# Minibinder design against Ostreococcus tauri uS8c

The starting design is an 87-residue minibinder that rests its second and third helices against a largely loop-built surface of the target, small ribosomal subunit protein uS8c from Ostreococcus tauri.

Target sequence: MVNDTISDMLTRLRNAYLADKEQTSLKATRVVKDIAQVLVQEGFLGPIEQEENGFFTVNLKRGVKQFERVSTPGVRVYANHKQLQPVLNGMGVAVISTSQGIMTDRKARALGIGGEVLCKIW

Starting design: SPGDGDPETNEELLEIARRFIRVAAKEASPLMRDRLIRVRRMFKSGEIDAAQMIEFLEMVFQRFEDELSKSIRERMLALLEEMKRAA

Predicted structure:
């Protein structure tokens, strides 16, 4: 198993997009599920489908250019609410792990809280 | 860049973008509509320039076009081309 489940998630998504797939499976960890839910709510992923054998399936959306890993186990990246900058003028999203859960950079800024910057999508 | 555009050209682009959003709104989800309106608003306010507006509208179209009928998609593509010609 990879030591960084978020990096595994993003690699699976990138590979599925490069192969022009309509869906892919992601490892069903709590963090991966929380990130996927944020991305569905923001319109970067389609509906999440059946979990099976420790994986769940997500439907993919076109018009997504990149999935960037920011914070890693070896090099953690944190930001306070003032340091969170919009991704692609707000057309993208940064996914932040905060004391109140995994959320978008926009929501974290609105709440006046910061956290660990997990990834950026645009 | 924002603020460098000819005022008459900017007004034309804003009107084409309004029509683009109106055509999309016939079938678009609330999420898609919100994203399109936000892009037009950013251009109107000078936050982004014309090239960026067109790029962002195209990105939103590509991300959500599976929600739309072929007829609506074709009309929206024609309006994107009209914007590119006007810019």
């Amino acid at each position: 198993m990879v030591n960084d489940t978020i990096s595994d998630m993003l690699t699976r998504l990138r590979n599925a997009y490069l192969a022009d797939k309509e869906q892919t499976s992601l490892k069903a960890t709590r963090v991966v599920k929380d990130i996927a839910q944020v991305l569905v709510q923001e319109g970067f992923l389609g509906p999440i489908e059946q979990e099976e054998n420790g994986f769940f399936t997500v439907n993919l959306k076109r018009g997504v250019k990149q999935f960037e890993r920011v914070s890693t186990p070896g090099v953690r990246v944190y930001a306070n609410h003032k340091q969170l900058q919009p991704v692609l003028n707000g057309m993208g999203v940064a996914v932040i792990s905060t004391s109140q859960g995994i959320m978008t950079d926009r929501k974290a800024r609105a709440l006046g809280i910061g956290g660990e910057v997990l990834c950026k999508i645009w | 860049s924002p603020g460098d555009g000819d005022p008459e050209t900017n007004e034309e682009l804003l009107e084409i973008a309004r029509r683009f959003i109106r055509v999309a709104a016939k079938e678009a989800s609330p999420l898609m509509r919100d994203r399109l309106i936000r892009v037009r608003r950013m251009f109107k306010s000078g936050e982004i320039d014309a090239a960026q507006m067109i790029e962002f509208l195209e990105m939103v179209f590509q991300r959500f076009e599976d929600e739309l009928s072929k007829s609506i998609r074709e009309r929206m593509l024609a309006l994107l081309e009209e914007m590119k010609r006007a810019a």

Binder residues V39, M42, F56 and M59 cover the hydrophobic patch around target L88 and M91, while binder R63 lies against target G43, F44 and K61. Binder R35, E55 and E65 form salt bridges with target E42, K65 and R62, respectively.

All structures and binding effects here are computed estimates that await experimental confirmation. Each round modifies the parent sequence, the best design so far, and its substitutions are dropped unless it improves on that parent. Residues belong to the binder unless labelled as the target's.

Round 1. Under R38Y, E47D and F56G, predicted affinity moves downward. Y38 trades a like-charge approach to target R106 for packing against target G90, and position 47 stays peripheral. Glycine cannot replace the F56 ring against target L88 and M91 and tends to weaken helices, making it the likeliest cause.

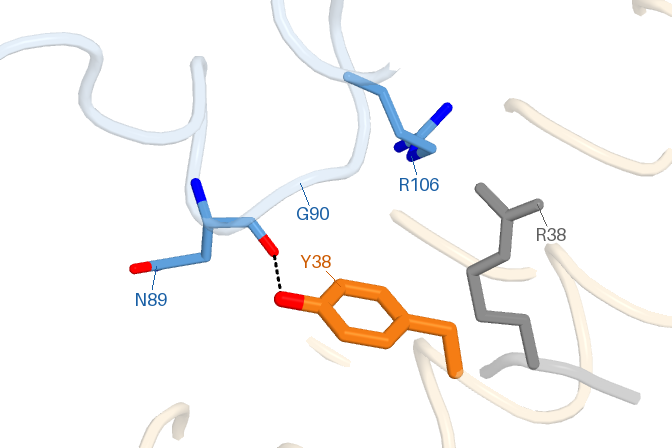
R38Y near target N89, G90 and R106, with the old side chain gray, the new one orange and target residues blue. These views use one predicted model apiece and draw its polar contacts as dashes; the text counts only contacts that most of the models share.

Round 2. L31K, I48H and Q62D are predicted to destabilize the complex. K31 adds a salt bridge to target E42 and a hydrogen bond to the target Q41 backbone, and D62 settles against target R62. Position 48 loses a marginal contact and R63 leaves target K61, but these contacts do not clearly explain the decline.

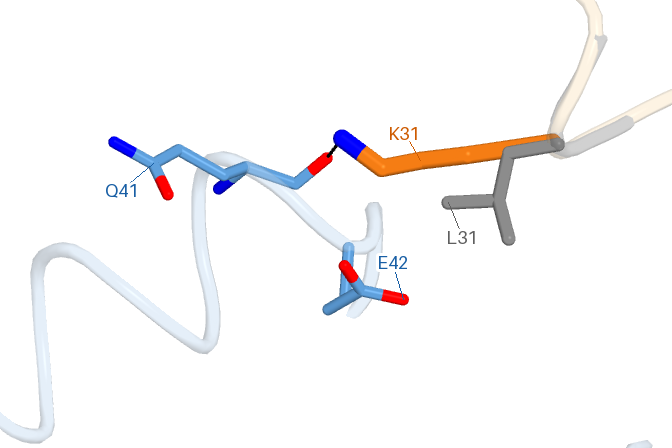
L31K beside target Q41 and E42, with the old binder laid onto the new pose.

Round 3. The M42S, M59Q, R63D variant is predicted to perform far worse than the parent sequence. It cannot be placed reliably on the target. Both methionines over target L88 and M91 become polar and the long R63 side chain is shortened, so lost packing is a plausible reason.

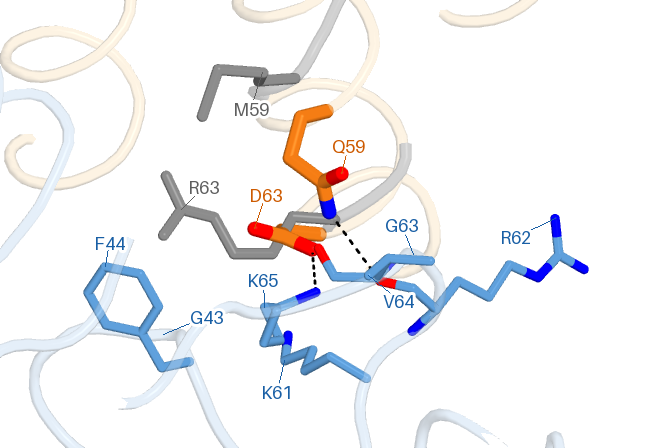
R63D and M59Q with target G43, F44 and K61 through K65.

Round 4. With R35Y, V39E and E65R, computed affinity falls. Y35 replaces a salt bridge with hydrogen bonds to target E42 and R106, and E39 puts a charge against hydrophobic target M91. R65 turns the salt bridge with target R62 into a like-charge pairing. Any of these could contribute.

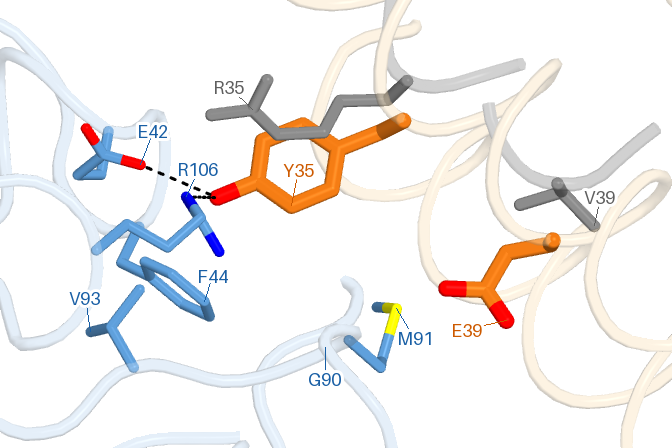
R35Y and V39E with target E42, M91 and R106.

Round 5. The modelled outcome of F56I and V60F is a strongly destabilized complex. No dependable binding arrangement emerges. The ring covering target L88 and M91 is gone, and a new ring one helical turn away apparently cannot compensate.

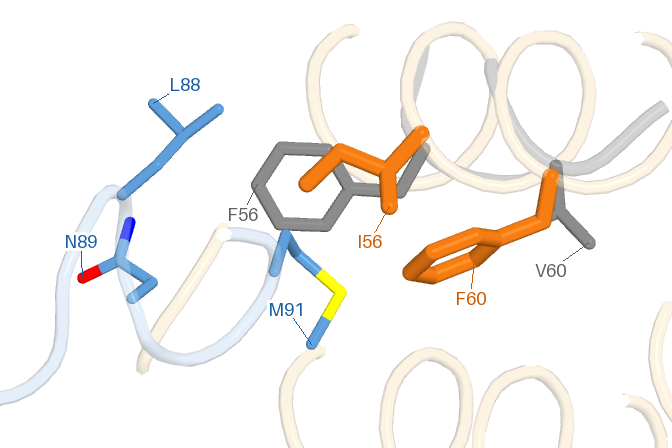
F56I and V60F with target L88, N89 and M91.

Round 6. The E47A, F56L, R63A variant is expected to perform far worse than the parent sequence. Its placement is uncertain. Since E47 only grazes target N89 in the parent, losing the well-packed F56 and R63 side chains probably matters more.

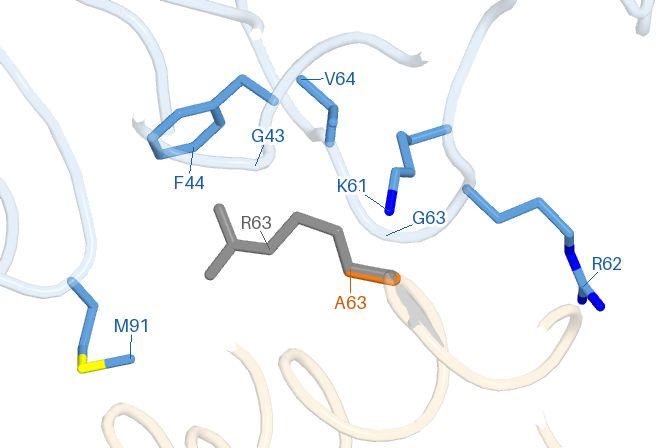
R63A near target G43, F44 and K61, with the variant laid onto the earlier design's pose.

Round 7. Under L31N, R38Q and I48R, predicted affinity drops. N31 gives up packing against target E42 for a hydrogen bond to the target Q41 backbone. Q38 removes the like charge near target R106, R48 hydrogen-bonds to target N89, and R63 leaves target K61. The new polar bonds may gain little because they compete with water.

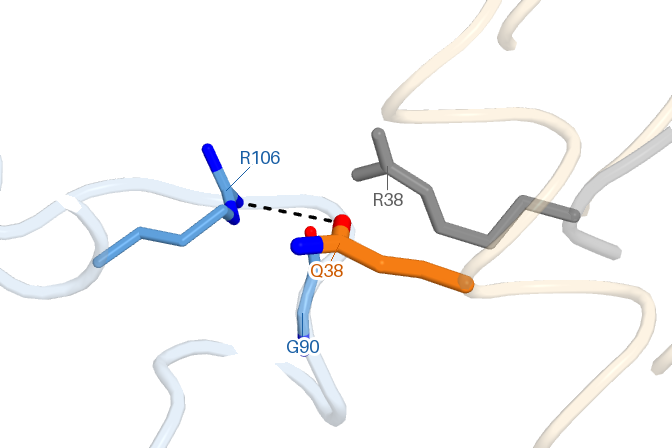
R38Q with target G90 and R106.

Round 8. R63W and E65D destabilize the modelled complex. W63 lies against target F44 and M91, but loses target G43 and K61 and the backbone hydrogen bond with target R62. D65 keeps its salt bridge, while the one from E55 to target K65 breaks. The bulky ring may fit this loop poorly.

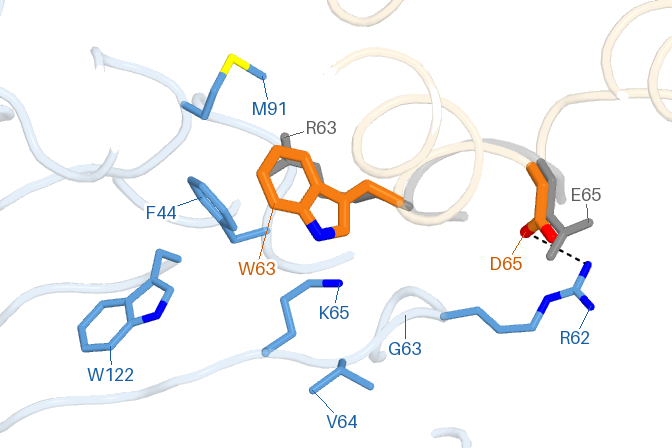
R63W and E65D with target F44, R62, K65 and M91.

Round 9. The L31K, V39A, M42N variant is predicted to perform worse than the parent sequence. K31 shifts from target E42 to target Q41, and A39 still meets target M91. N42 hydrogen-bonds to the target N89 backbone but gives up methionine's packing, which may be the greater cost.

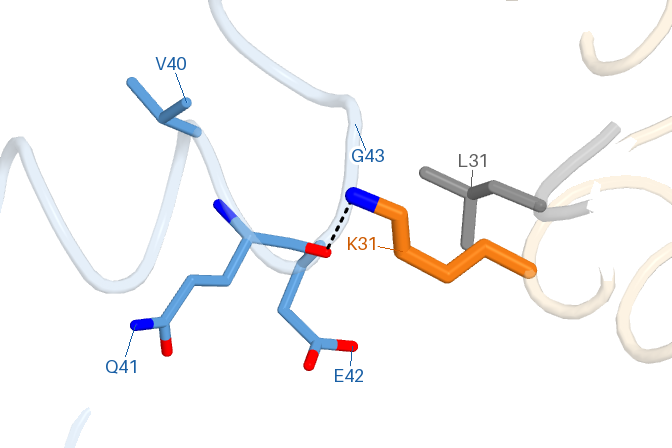
L31K with target V40 through G43.

Round 10. With F56V, R63L and E65A, computed affinity falls sharply. The binder finds no trustworthy position. The ring over target L88 and M91, the arginine along the target loops and the salt bridge to target R62 are all removed together, so their effects cannot be separated.

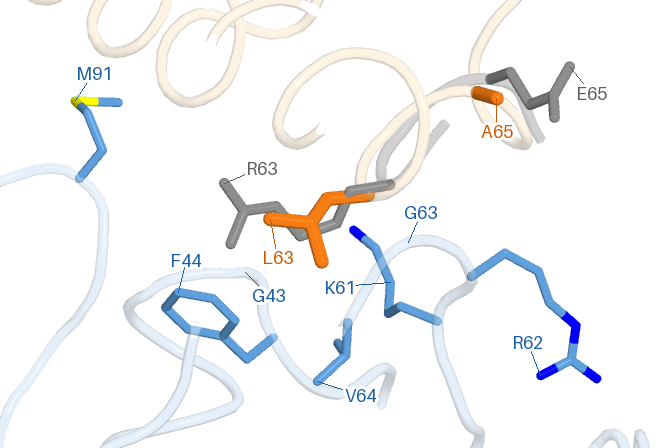
R63L and E65A with target G43, F44, K61 and R62.

Round 11. V60I and E65Y leave the predicted stability of the complex about unchanged. I60 reaches target M91 more fully, and Y65 rests against target R62 while D66 takes over the salt bridge. Lost packing by M42, R63 and F64 may offset these gains. The parent sequence stays.

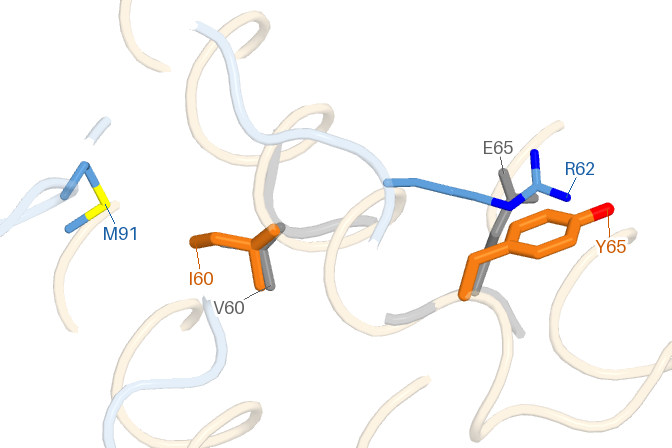
E65Y and V60I with target R62 and M91.

Round 12. The M42L, R63Q variant is predicted to perform better than the parent sequence and replaces it. L42 only brushes target N89, and Q63 exchanges arginine's contacts for a backbone hydrogen bond with target K61. Meanwhile R35 gains a hydrogen bond to the target E42 backbone and R38 meets target M91. Better seating of helix 2 may explain the gain, though neither substitution is tested alone.

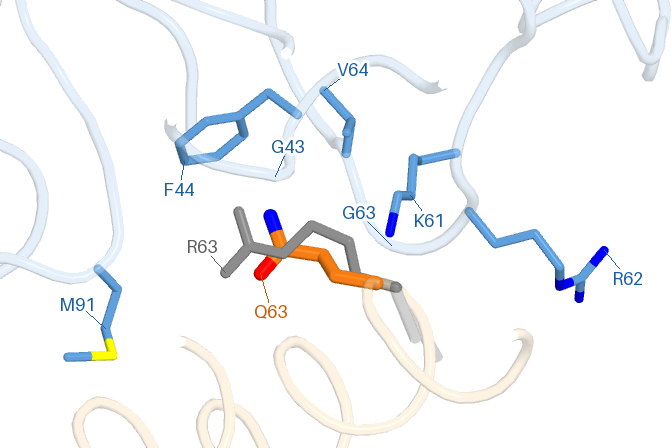
R63Q with target G43, F44, K61 and R62.

Round 13. Under F56Y, V60I and Q62L, predicted affinity moves upward, and all three carry forward. Y56 keeps the ring's packing and adds a hydrogen bond to target N89. I60 closes onto target M91, and L62 extends contact from target R62 to target G63. Together they appear to enlarge the interface without sacrificing existing packing.

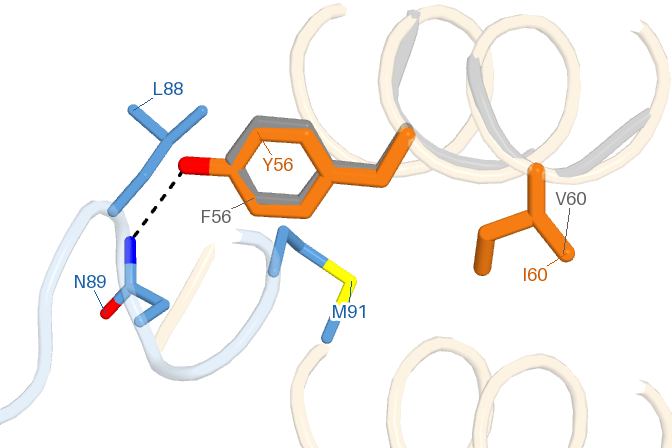
F56Y and V60I with target L88, N89 and M91.

Round 14. L42F and L62V are predicted to destabilize the complex greatly. F42 presses against target N89, while R38 loses both its hydrogen bond to that residue's backbone and its contact with target M91. The shorter V62 no longer reaches target G63. The ring may be crowding R38 out.

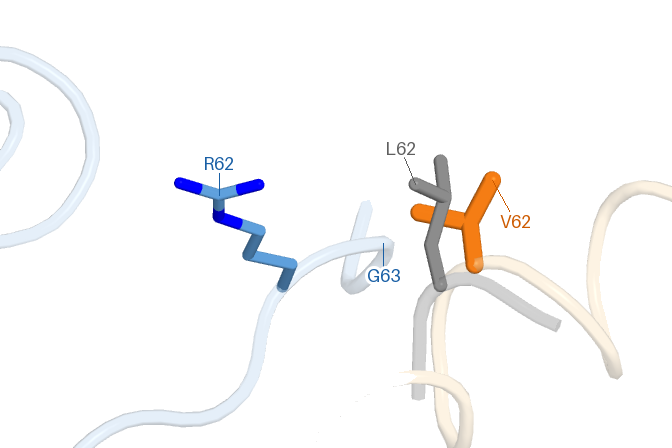
L62V with target R62 and G63.

Round 15. The D4G, V39S, K44E variant is expected to outperform the parent sequence and becomes the new parent. Positions 4 and 44 make no lasting target contact before or after, and S39 has less contact with target M91 than valine does. The contacts do not explain this gain.

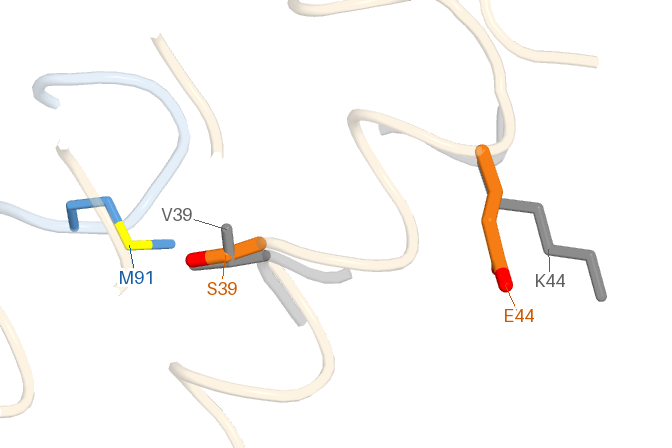
V39S and K44E with target M91.

Round 16. With the reversions L42M, Y56F and Q63R, predicted affinity drops steeply. M42 regains target M91 and R63 still engages the target loops, but F56 lacks the hydrogen bond to target N89. M59 and I60 lose target L88 and M91, respectively, and R35 approaches the like charge of target R106. The three replaced residues seem jointly to support their neighbours' fit.

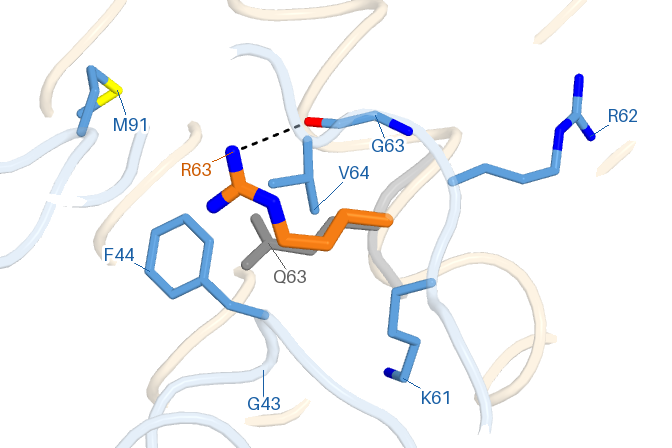
Q63R with target G43, F44, K61 and G63.

Round 17. The computed outcome of M59F and D66E is a less stable complex. F59 abandons target K65 and L88 for target F44, G63, M91 and W122, and Q63 loses target F44, perhaps displaced by the ring. E66 keeps its charge but loses the salt bridge to target K61, suggesting that side-chain length matters here.

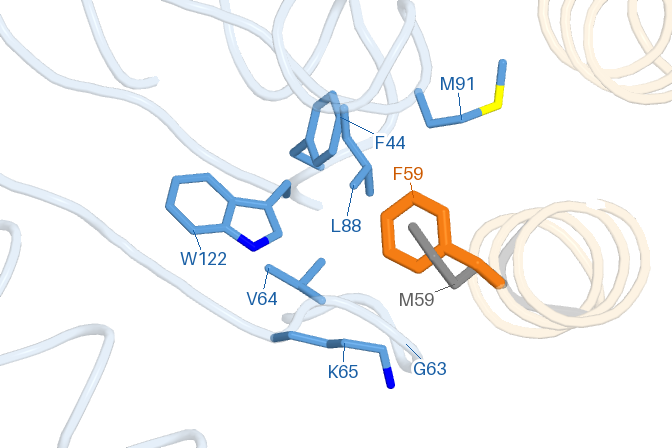
M59F with target F44, K65, L88, M91 and W122.

The best design comes from round 15 and is predicted to bind far better than the start. It carries D4G, V39S, M42L, K44E, F56Y, V60I, Q62L and R63Q.

Final design: SPGGGDPETNEELLEIARRFIRVAAKEASPLMRDRLIRSRRLFESGEIDAAQMIEYLEMIFLQFEDELSKSIRERMLALLEEMKRAA

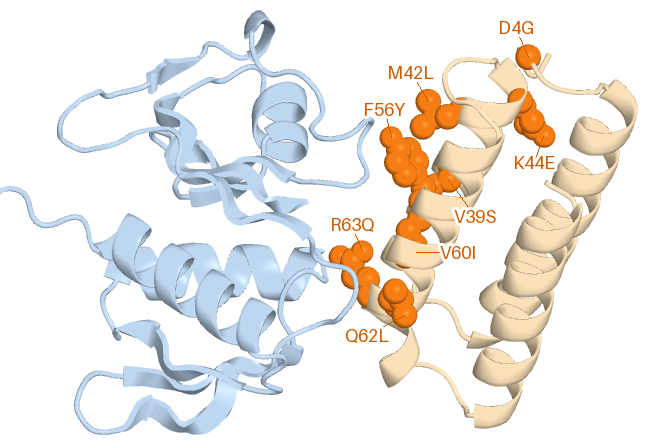
The final complex, with the target pale blue, the binder pale orange and side chains that differ from the start as orange spheres.

For this target, the predictions favor a helix 3 that covers target L88 and M91 with an aromatic ring and aliphatic neighbours: Y56, which also hydrogen-bonds to target N89, with M59 and I60. They favor leucine at 62 against target R62 and G63, and glutamine at 63, which contacts target F44 and hydrogen-bonds with target G43 and K61. On helix 2, L42 and R38 share the loop around target N89. Complementary charges surround this core: R35 pairs with target E42, E55 with target K65, E65 with target R62, and D66 and E67 with target K61.

The predictions disfavor variants that remove the ring at 56, put bulky aromatics at 42, 59, 60 or 63, make 31 or 42 polar, or place a positive charge at 65. Because every round combines substitutions, these single-position preferences remain inferences.